The target is RNA polymerase subunit sigma-70 from Phaeodactylibacter.

Target sequence: MPNKAKHPAPDFETVLQQHRGIIFKVARLYTRNEADFEDLVQDISIQIWQSLGNYKPAYALSTWLYRIALNVSIDRLRREERRQRHQEVFEALPHTGQPGQPSGRSEQLYRWVQALPPLERALMLLYLEDYPHGEIGEMLGISKSNVGTKISRLKQRLKKELK

Starting nanobody, numbered sequentially along the chain: QVQLVESGGGLVQAEGSLRLSCLVSGDIFPLSSLGWYRQAPGKQREFVARILPFDEISYADSVRGRFTISKDNSKKTLYLQMGSLQPEDTAVYYCRLKFRRSYWGQGTQVTVSS

Computed backbone of the complex, before any changes:
């Protein structure tokens, strides 16, 4: 059970609620159905709750949330790929496969990113959110130089494959 | 141990309203997903409404604008306010709590006559 007695100041909860879209954005990027999405949102939320004492005001809240959400999501996806998931979920709902919903460039870009390996999804997402390469490297545990090389290659692929 | 008990179902005329309640025994975790599902005769159980962690609410398209999901943590109760009811809303309505696995109530029958 989460610790209800340890609670950040009311302003922090309000700011967290205002940025909750980061959690859902990342969870959508790393799942393919509503049941997995709900599970991943819960896993991310548990990690955020357990990490509340580690949040420092010197960090942008969005950076802290992306770090947690991406690391949980990448770890979960890698574990699932090793285990060959075939769980049927009773409450599963259609979501990403919304048939007949090809859409503008935003939906095409989202699907393109979703097809990337787990680390590359995070790189593209953070790049598209205008994070500097150094910060991306710190968030993902790779060098700034490595981030730059990988993003350059991904951008080149994107130009070829999406337009 | 988590148990869920629905109440508030019944027979109502079209365009009428009902409020369903779901009492949760045990703790409602702030990290739980809470929701309502329904099952009409001969059909699979379908999603109606859900409150995710951080109070993100979603509705099935068929009920959006007519139904309102809410909760009261002090009473450990989940609600579904149903308005503008139509015969196609006739179903057994189930309360669900998800924390790692799903916990379901016994269901409450809602019947909407024309």
């Amino acid at each position: 059970m989460p610790n209800k007695a340890k609670h950040p100041a009311p302003d922090f909860e309000t700011v967290l609620q205002q940025h909750r879209g980061i959690i859902f954005k990342v969870a959508r990027l790393y799942t393919r159905n509503e049941a997995d999405f709900e599970d991943l949102v819960q896993d991310i939320s548990i990690q955020i709750w357990q990490s509340l004492g580690n949040y420092k005001p010197a960090y942008a809240l969005s950076t802290w949330l992306y770090r947690i959400a991406l690391n949980v999501s990448i770890d979960r996806l890698r574990r699932e790929e090793r285990r060959q998931r075939h769980q049927e979920v009773f409450e599963a709902l259609p979501h990403t496969g919304q048939p007949g919903q090809p859409s503008g460039r935003s939906e095409q870009l989202y699907r393109w990113v979703q097809a990337l390996p787990p680390l590359e999804r995070a790189l593209m997402l953070l790049y598209l959110e205008d994070y500097p390469h150094g910060e991306i490297g710190e968030m993902l545990g790779i060098s700034k130089s490595n981030v730059g090389t990988k993003i350059s290659r991904l951008k080149q692929r994107l130009k070829k494959e999406l337009k | 141990q988590v148990q869920l008990v629905e109440s508030g179902g019944g027979l109502v005329q079209a365009e009428g309203s009902l409020r369903l309640s779901c009492l949760v025994s045990g703790d409602i975790f702030p990290l739980s997903s809470l929701g309502w599902y329904r099952q009409a005769p001969g059909k699979q159980r379908e999603f109606v409404a859900r409150i995710l962690p951080f109070d993100e609410i979603s509705y099935a398209d068929s009920v959006r604008g007519r139904f309102t999901i809410s909760k009261d943590n002090s009473k450990k109760t989940l609600y579904l306010q149903m308005g503008s009811l139509q015969p196609e809303d006739t179903a057994v309505y189930y309360c669900r709590l998800k924390f790692r696995r799903s916990y379901w109530g016994q269901g409450t029958q809602v019947t909407v006559s024309s």

All structures and binding effects described here are computational predictions, and none was measured experimentally.

The first design mutates the binder's Ser33, a CDR1 residue hydrogen-bonded to target Glu38, to Lys. Does this improve predicted binding?

Result: No, it is a large regression, and no reliable complex is modelled. Lysine complements glutamate in charge, but it is probably too long for this spot. The starting nanobody remains the template, the best design so far.

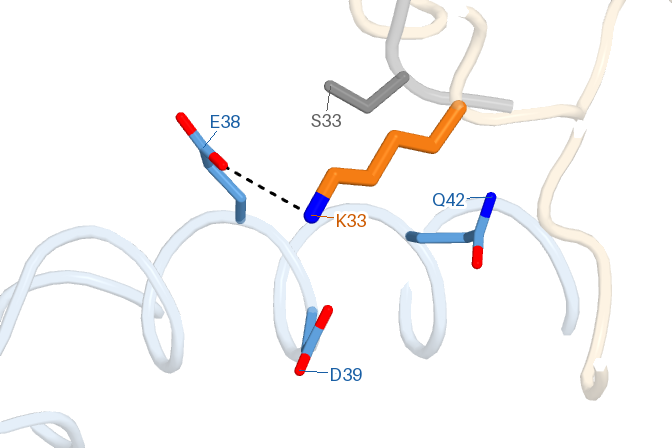
Ser33 to Lys near target Glu38, Asp39 and Gln42, with the old side chain gray, the new one orange and target residues blue. The close-ups each come from a single predicted structure, whose polar contacts are dashed; a bond that most other predictions lack is treated as absent in the text.

In CDR2, the binder's Arg50 forms a salt bridge with target Glu34, rests against Glu38 and lies near the like-charged Arg28. Is Arg50 to Tyr harmful or helpful?

Result: Harmful to predicted binding, so Arg50 stays. Tyrosine keeps only a hydrogen bond to Glu34, although binder Leu52 gains contact with target Phe37. A positive charge beside these glutamates seems worth the nearby repulsion.

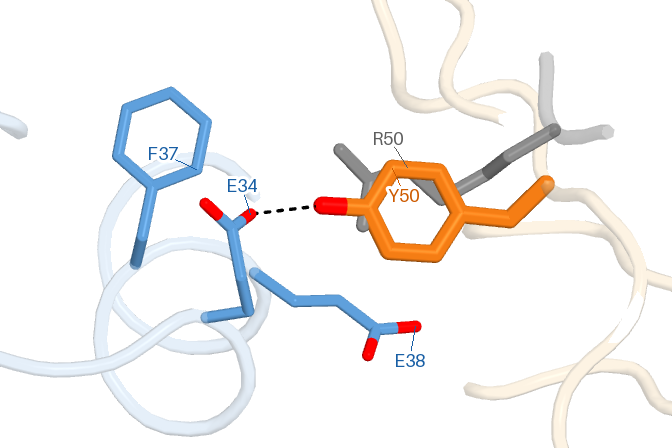
Arg50 to Tyr, with target Glu34, Phe37 and Glu38.

In CDR3, binder Arg96 pairs with target Glu38, while Lys98 pairs with Asp39 and makes a backbone hydrogen bond to Gln42. What is the net effect of Arg96 to His together with Lys98 to Arg?

Result: A large net loss in predicted binding, with no dependable placement on the target. The shorter, mostly neutral histidine may fail to replace the salt bridge, but this design alone cannot separate the mutations. The template is unchanged.

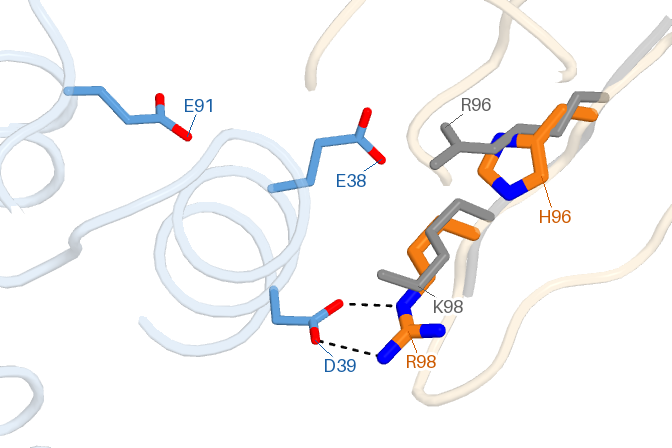
Arg96 to His and Lys98 to Arg, with target Glu38, Asp39 and Glu91.

Does Lys98 to Arg on its own, at the binder position touching target Asp39 and Gln42, reduce binding?

Result: No, predicted binding increases, and this becomes the template. Arginine preserves the salt bridge and backbone hydrogen bond and also lies against Glu38, perhaps helped by its broader tip. Contacts elsewhere rearrange too. The previous loss now points to Arg96 to His.

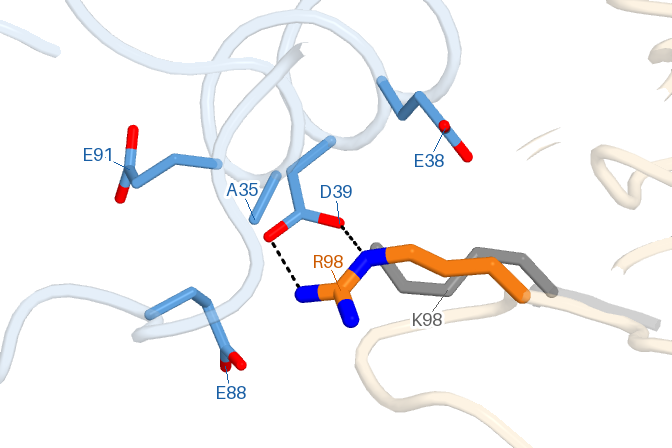
Lys98 to Arg, with target Ala35, Glu38, Asp39, Glu88 and Glu91.

The binder's Glu56, in CDR2, forms a salt bridge with target Arg20 and touches Phe24 and Pro99. Is Glu56 to Tyr an improvement?

Result: Yes, predicted binding improves, and Tyr56 joins the template. It sits against target Phe24 and Phe37 and hydrogen-bonds to Arg28. A ring with a polar tip appears to suit this aromatic patch, enough to outweigh losing both the Arg20 salt bridge and the one between binder Arg50 and target Glu34.

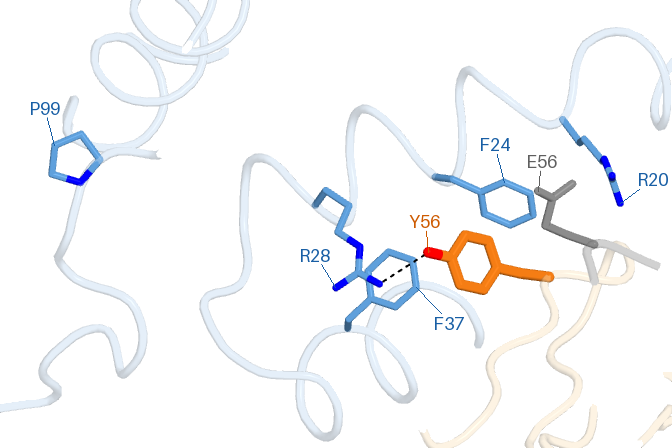
Glu56 to Tyr, with target Arg20, Phe24, Arg28, Phe37 and Pro99.

Binder Leu52, also in CDR2, now nestles against target Phe37, Glu38 and Val41. Does Leu52 to Lys help or harm the complex?

Result: It does great harm to predicted binding, and no convincing arrangement emerges. Even with Glu38 nearby, burying a charge against phenylalanine and valine is probably costly. Leu52 stays.

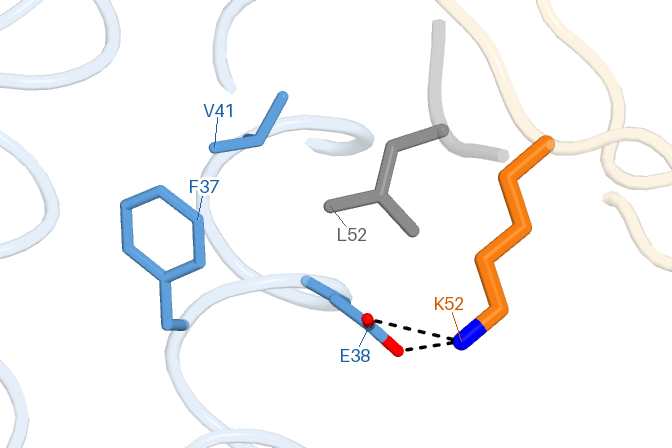
Leu52 to Lys, with target Phe37, Glu38 and Val41.

The template's Tyr56 contacts target Phe24, Phe37 and Arg28. What is the net effect of Tyr56 to Lys?

Result: A net loss in predicted binding, so tyrosine stays. Lysine touches only Phe24, and the return of the salt bridge from binder Arg50 to target Glu34 does not compensate. The likely costs are the missing ring and a positive charge near Arg28.

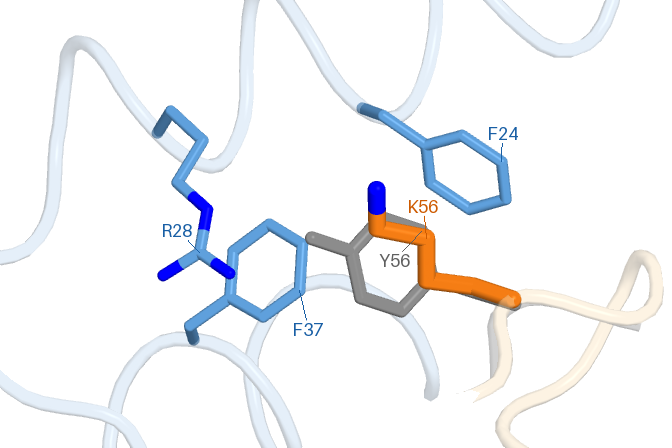
Tyr56 to Lys, with target Phe24, Arg28 and Phe37.

Binder Ser33 lies against target Glu38 and hydrogen-bonds to it. Does Ser33 to His weaken binding?

Result: Yes, predicted binding falls sharply, and the mutation is dropped. Histidine bonds to the backbone of Glu38 and touches Gln42, but binder Arg96 loses its Glu38 salt bridge, and Leu52 leaves target Phe37 and Val41. As with lysine, a larger side chain seems to crowd this site.

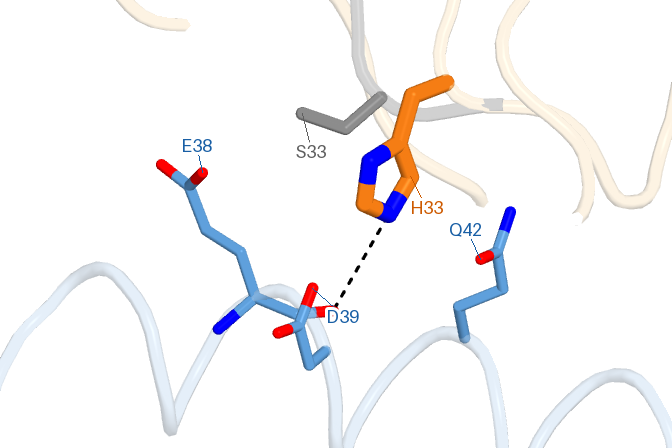
Ser33 to His, with target Glu38, Asp39 and Gln42.

Another design combines Tyr56 to Lys, at the binder position facing target Phe24, Phe37 and Arg28, with Arg101 to Lys, at a CDR3 position with no lasting target contact. Does the pair improve on the template?

Result: No, it is a predicted regression, and neither mutation is kept. Lys56 again reaches only Phe24, and Lys101 makes no stable contact. The outcome resembles Tyr56 to Lys alone, suggesting that position 56 accounts for it.

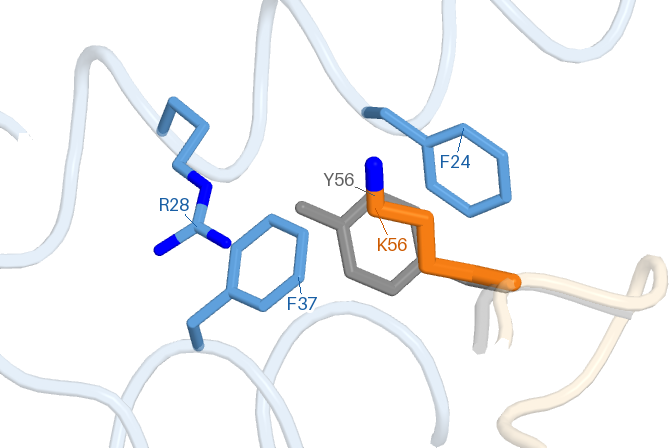
Tyr56 to Lys, with target Phe24, Arg28 and Phe37.

Is Tyr56 to Ile, replacing the binder's ring beside target Phe24, Phe37 and Arg28, helpful or harmful?

Result: Very harmful in the prediction, so Tyr56 remains. Isoleucine touches target Arg20, Ile23, Phe24 and Phe37 but cannot hydrogen-bond to Arg28. The nanobody shifts, and its Phe54 loses hold of Arg20. Hydrophobicity alone appears insufficient here: tyrosine's flat shape and hydroxyl probably matter.

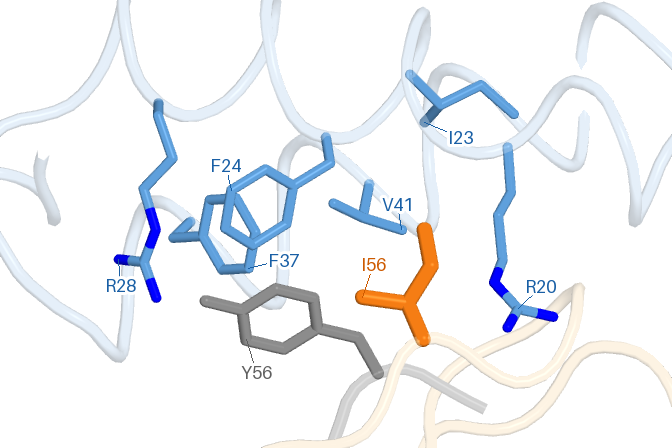
Tyr56 to Ile, with target Arg20, Ile23, Phe24, Arg28, Phe37 and Val41.

In CDR1, binder Leu31 rests on target Ser45, Ile46 and Trp49, with a backbone hydrogen bond to Gln42. What does Leu31 to Val do to binding overall?

Result: It brings a large predicted loss, and Leu31 stays. Valine keeps the other contacts but misses Ile46. Binder Ser33 trades its bond to Glu38 for one to Gln42, and Leu52 and Phe54 lose some packing. The shorter side chain may change how the neighbouring loops settle.

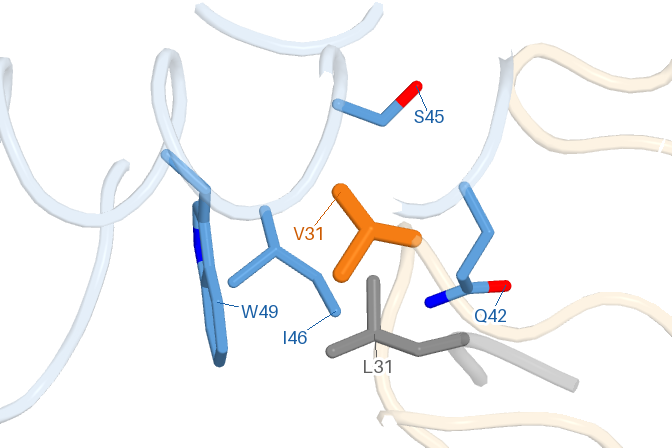
Leu31 to Val, with target Gln42, Ser45, Ile46 and Trp49.

Also in CDR1, binder Ile28 has no consistent target contact, and Ser32 only grazes target Gln42. Does Ile28 to Asn together with Ser32 to Tyr reduce binding?

Result: No, predicted binding increases, and both mutations enter the template. Asn28 remains out of steady contact, Tyr32 just brushes Gln42, and binder Arg50 loses a salt bridge to target Glu38. The contacts do not explain the gain, and neither mutation can be credited alone.

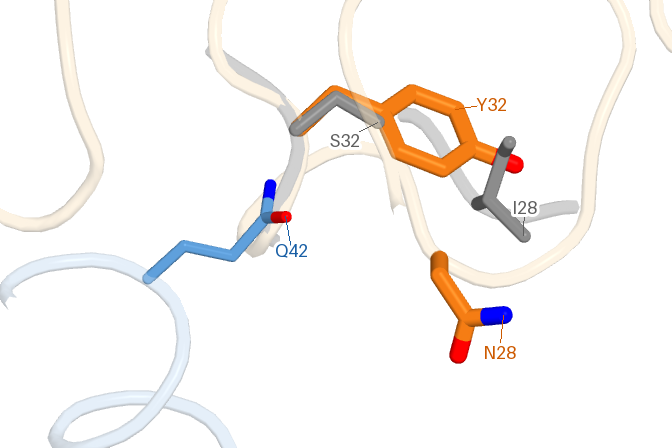
Ile28 to Asn and Ser32 to Tyr, with target Gln42.

Binder Pro30, in CDR1, makes no regular target contact, while Pro53, in CDR2, leans on target Ser45. Is Pro30 to Asp with Pro53 to Ser an improvement?

Result: No, it is a large predicted regression, and both prolines stay. Asp30 finds no steady partner, and Ser53 only skims target Leu16 and Ser45. The nanobody shifts, taking its Leu31 off Ser45 and Ile46 and breaking the bond from Ser33 to Glu38. Either proline may help hold its loop in shape.

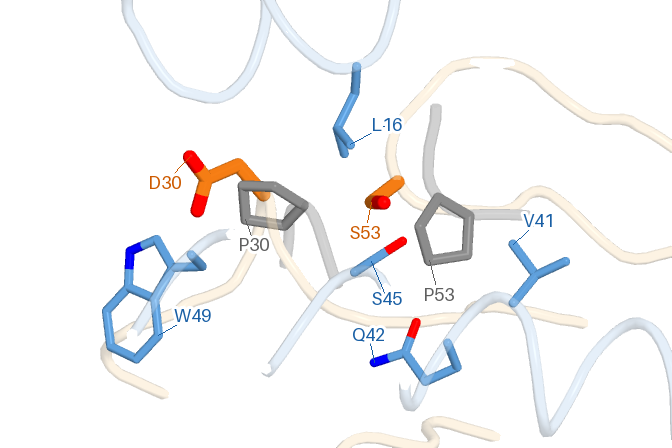
Pro30 to Asp and Pro53 to Ser, with target Leu16, Val41, Gln42, Ser45 and Trp49.

The template's Arg98 has a salt bridge to target Asp39 and a backbone hydrogen bond to Gln42. Is Arg98 to Leu harmful or helpful?

Result: Neither; the predicted effect is roughly neutral, and the template keeps arginine. Leucine gives up the salt bridge but retains the backbone bond and lies against Glu38. Packing can apparently stand in for charge here, which fits arginine's earlier gain over the equally charged lysine.

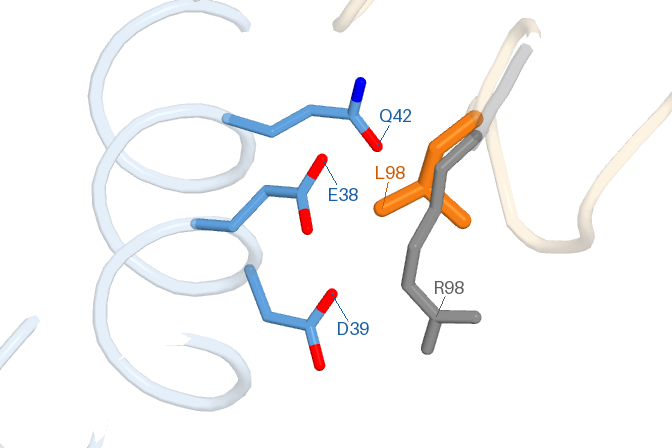
Arg98 to Leu, with target Glu38, Asp39 and Gln42.

Binder Leu31 contacts target Gln42, Ser45, Ile46 and Trp49, and Pro53 touches Ser45. What is the net effect of Leu31 to Tyr with Pro53 to Ser?

Result: A large net loss in predicted binding, so neither is adopted. Tyr31 keeps Gln42 and Trp49 and reaches Phe12 but leaves Ser45 and Ile46, while Ser53 scarcely meets Leu16. Both designs containing Ser53 fare badly, which casts suspicion on it, though it is never tried alone.

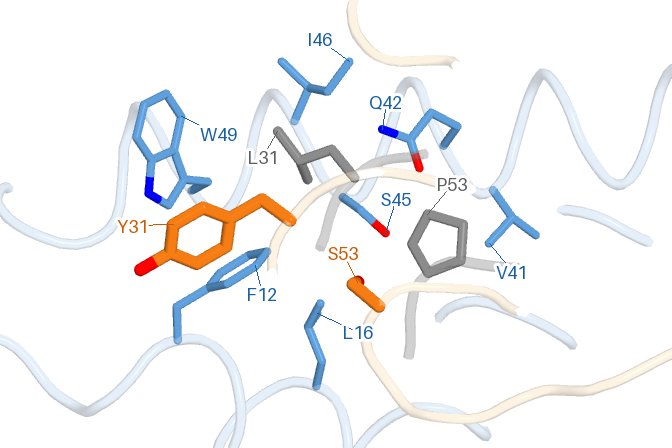
Leu31 to Tyr and Pro53 to Ser, with target Phe12, Leu16, Val41, Gln42, Ser45, Ile46 and Trp49.

The best design carries Ile28 to Asn, Ser32 to Tyr, Glu56 to Tyr and Lys98 to Arg. It is predicted to bind far better than the starting nanobody, with a confidently modelled interface.

Final sequence: QVQLVESGGGLVQAEGSLRLSCLVSGDNFPLYSLGWYRQAPGKQREFVARILPFDYISYADSVRGRFTISKDNSKKTLYLQMGSLQPEDTAVYYCRLRFRRSYWGQGTQVTVSS

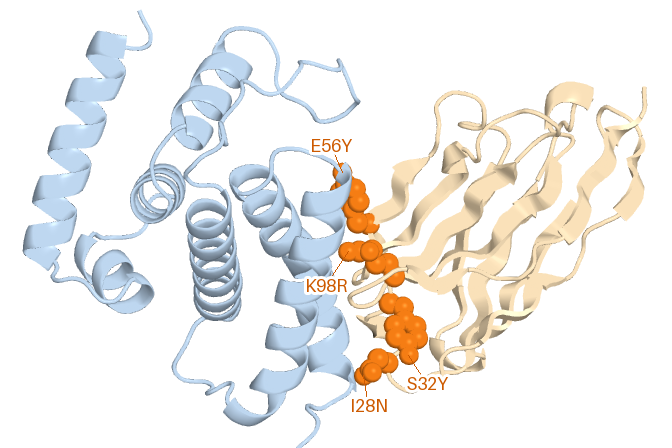
The whole final complex, with the target pale blue, the binder pale orange and side chains that differ from the start as orange spheres.

On this target's helical surface, the predictions favor close hydrophobic packing: binder Leu31 on target Ser45, Ile46 and Trp49, Leu52 on Phe37 and Val41, and Tyr56 on Phe24 and Phe37 with a hydrogen bond to Arg28. Binder Phe54, lying across target Leu16, Arg20, Ile23, Phe24, Ser45 and Ile48, and Phe99, on Gln42 and Ile46, add to this packing but are never varied.

Around target Glu38, the predictions favor a small serine at binder position 33 and arginines at 50 and 96. Position 98 accepts arginine or leucine, both keeping the backbone bond to Gln42. Asn28 and Tyr32 are favored as a pair, for unclear reasons. The changes to avoid are bulk at 33, a shorter side chain at 31, lysine at 52 or 56, isoleucine at 56 and, less certainly, histidine at 96 or the loss of Pro53.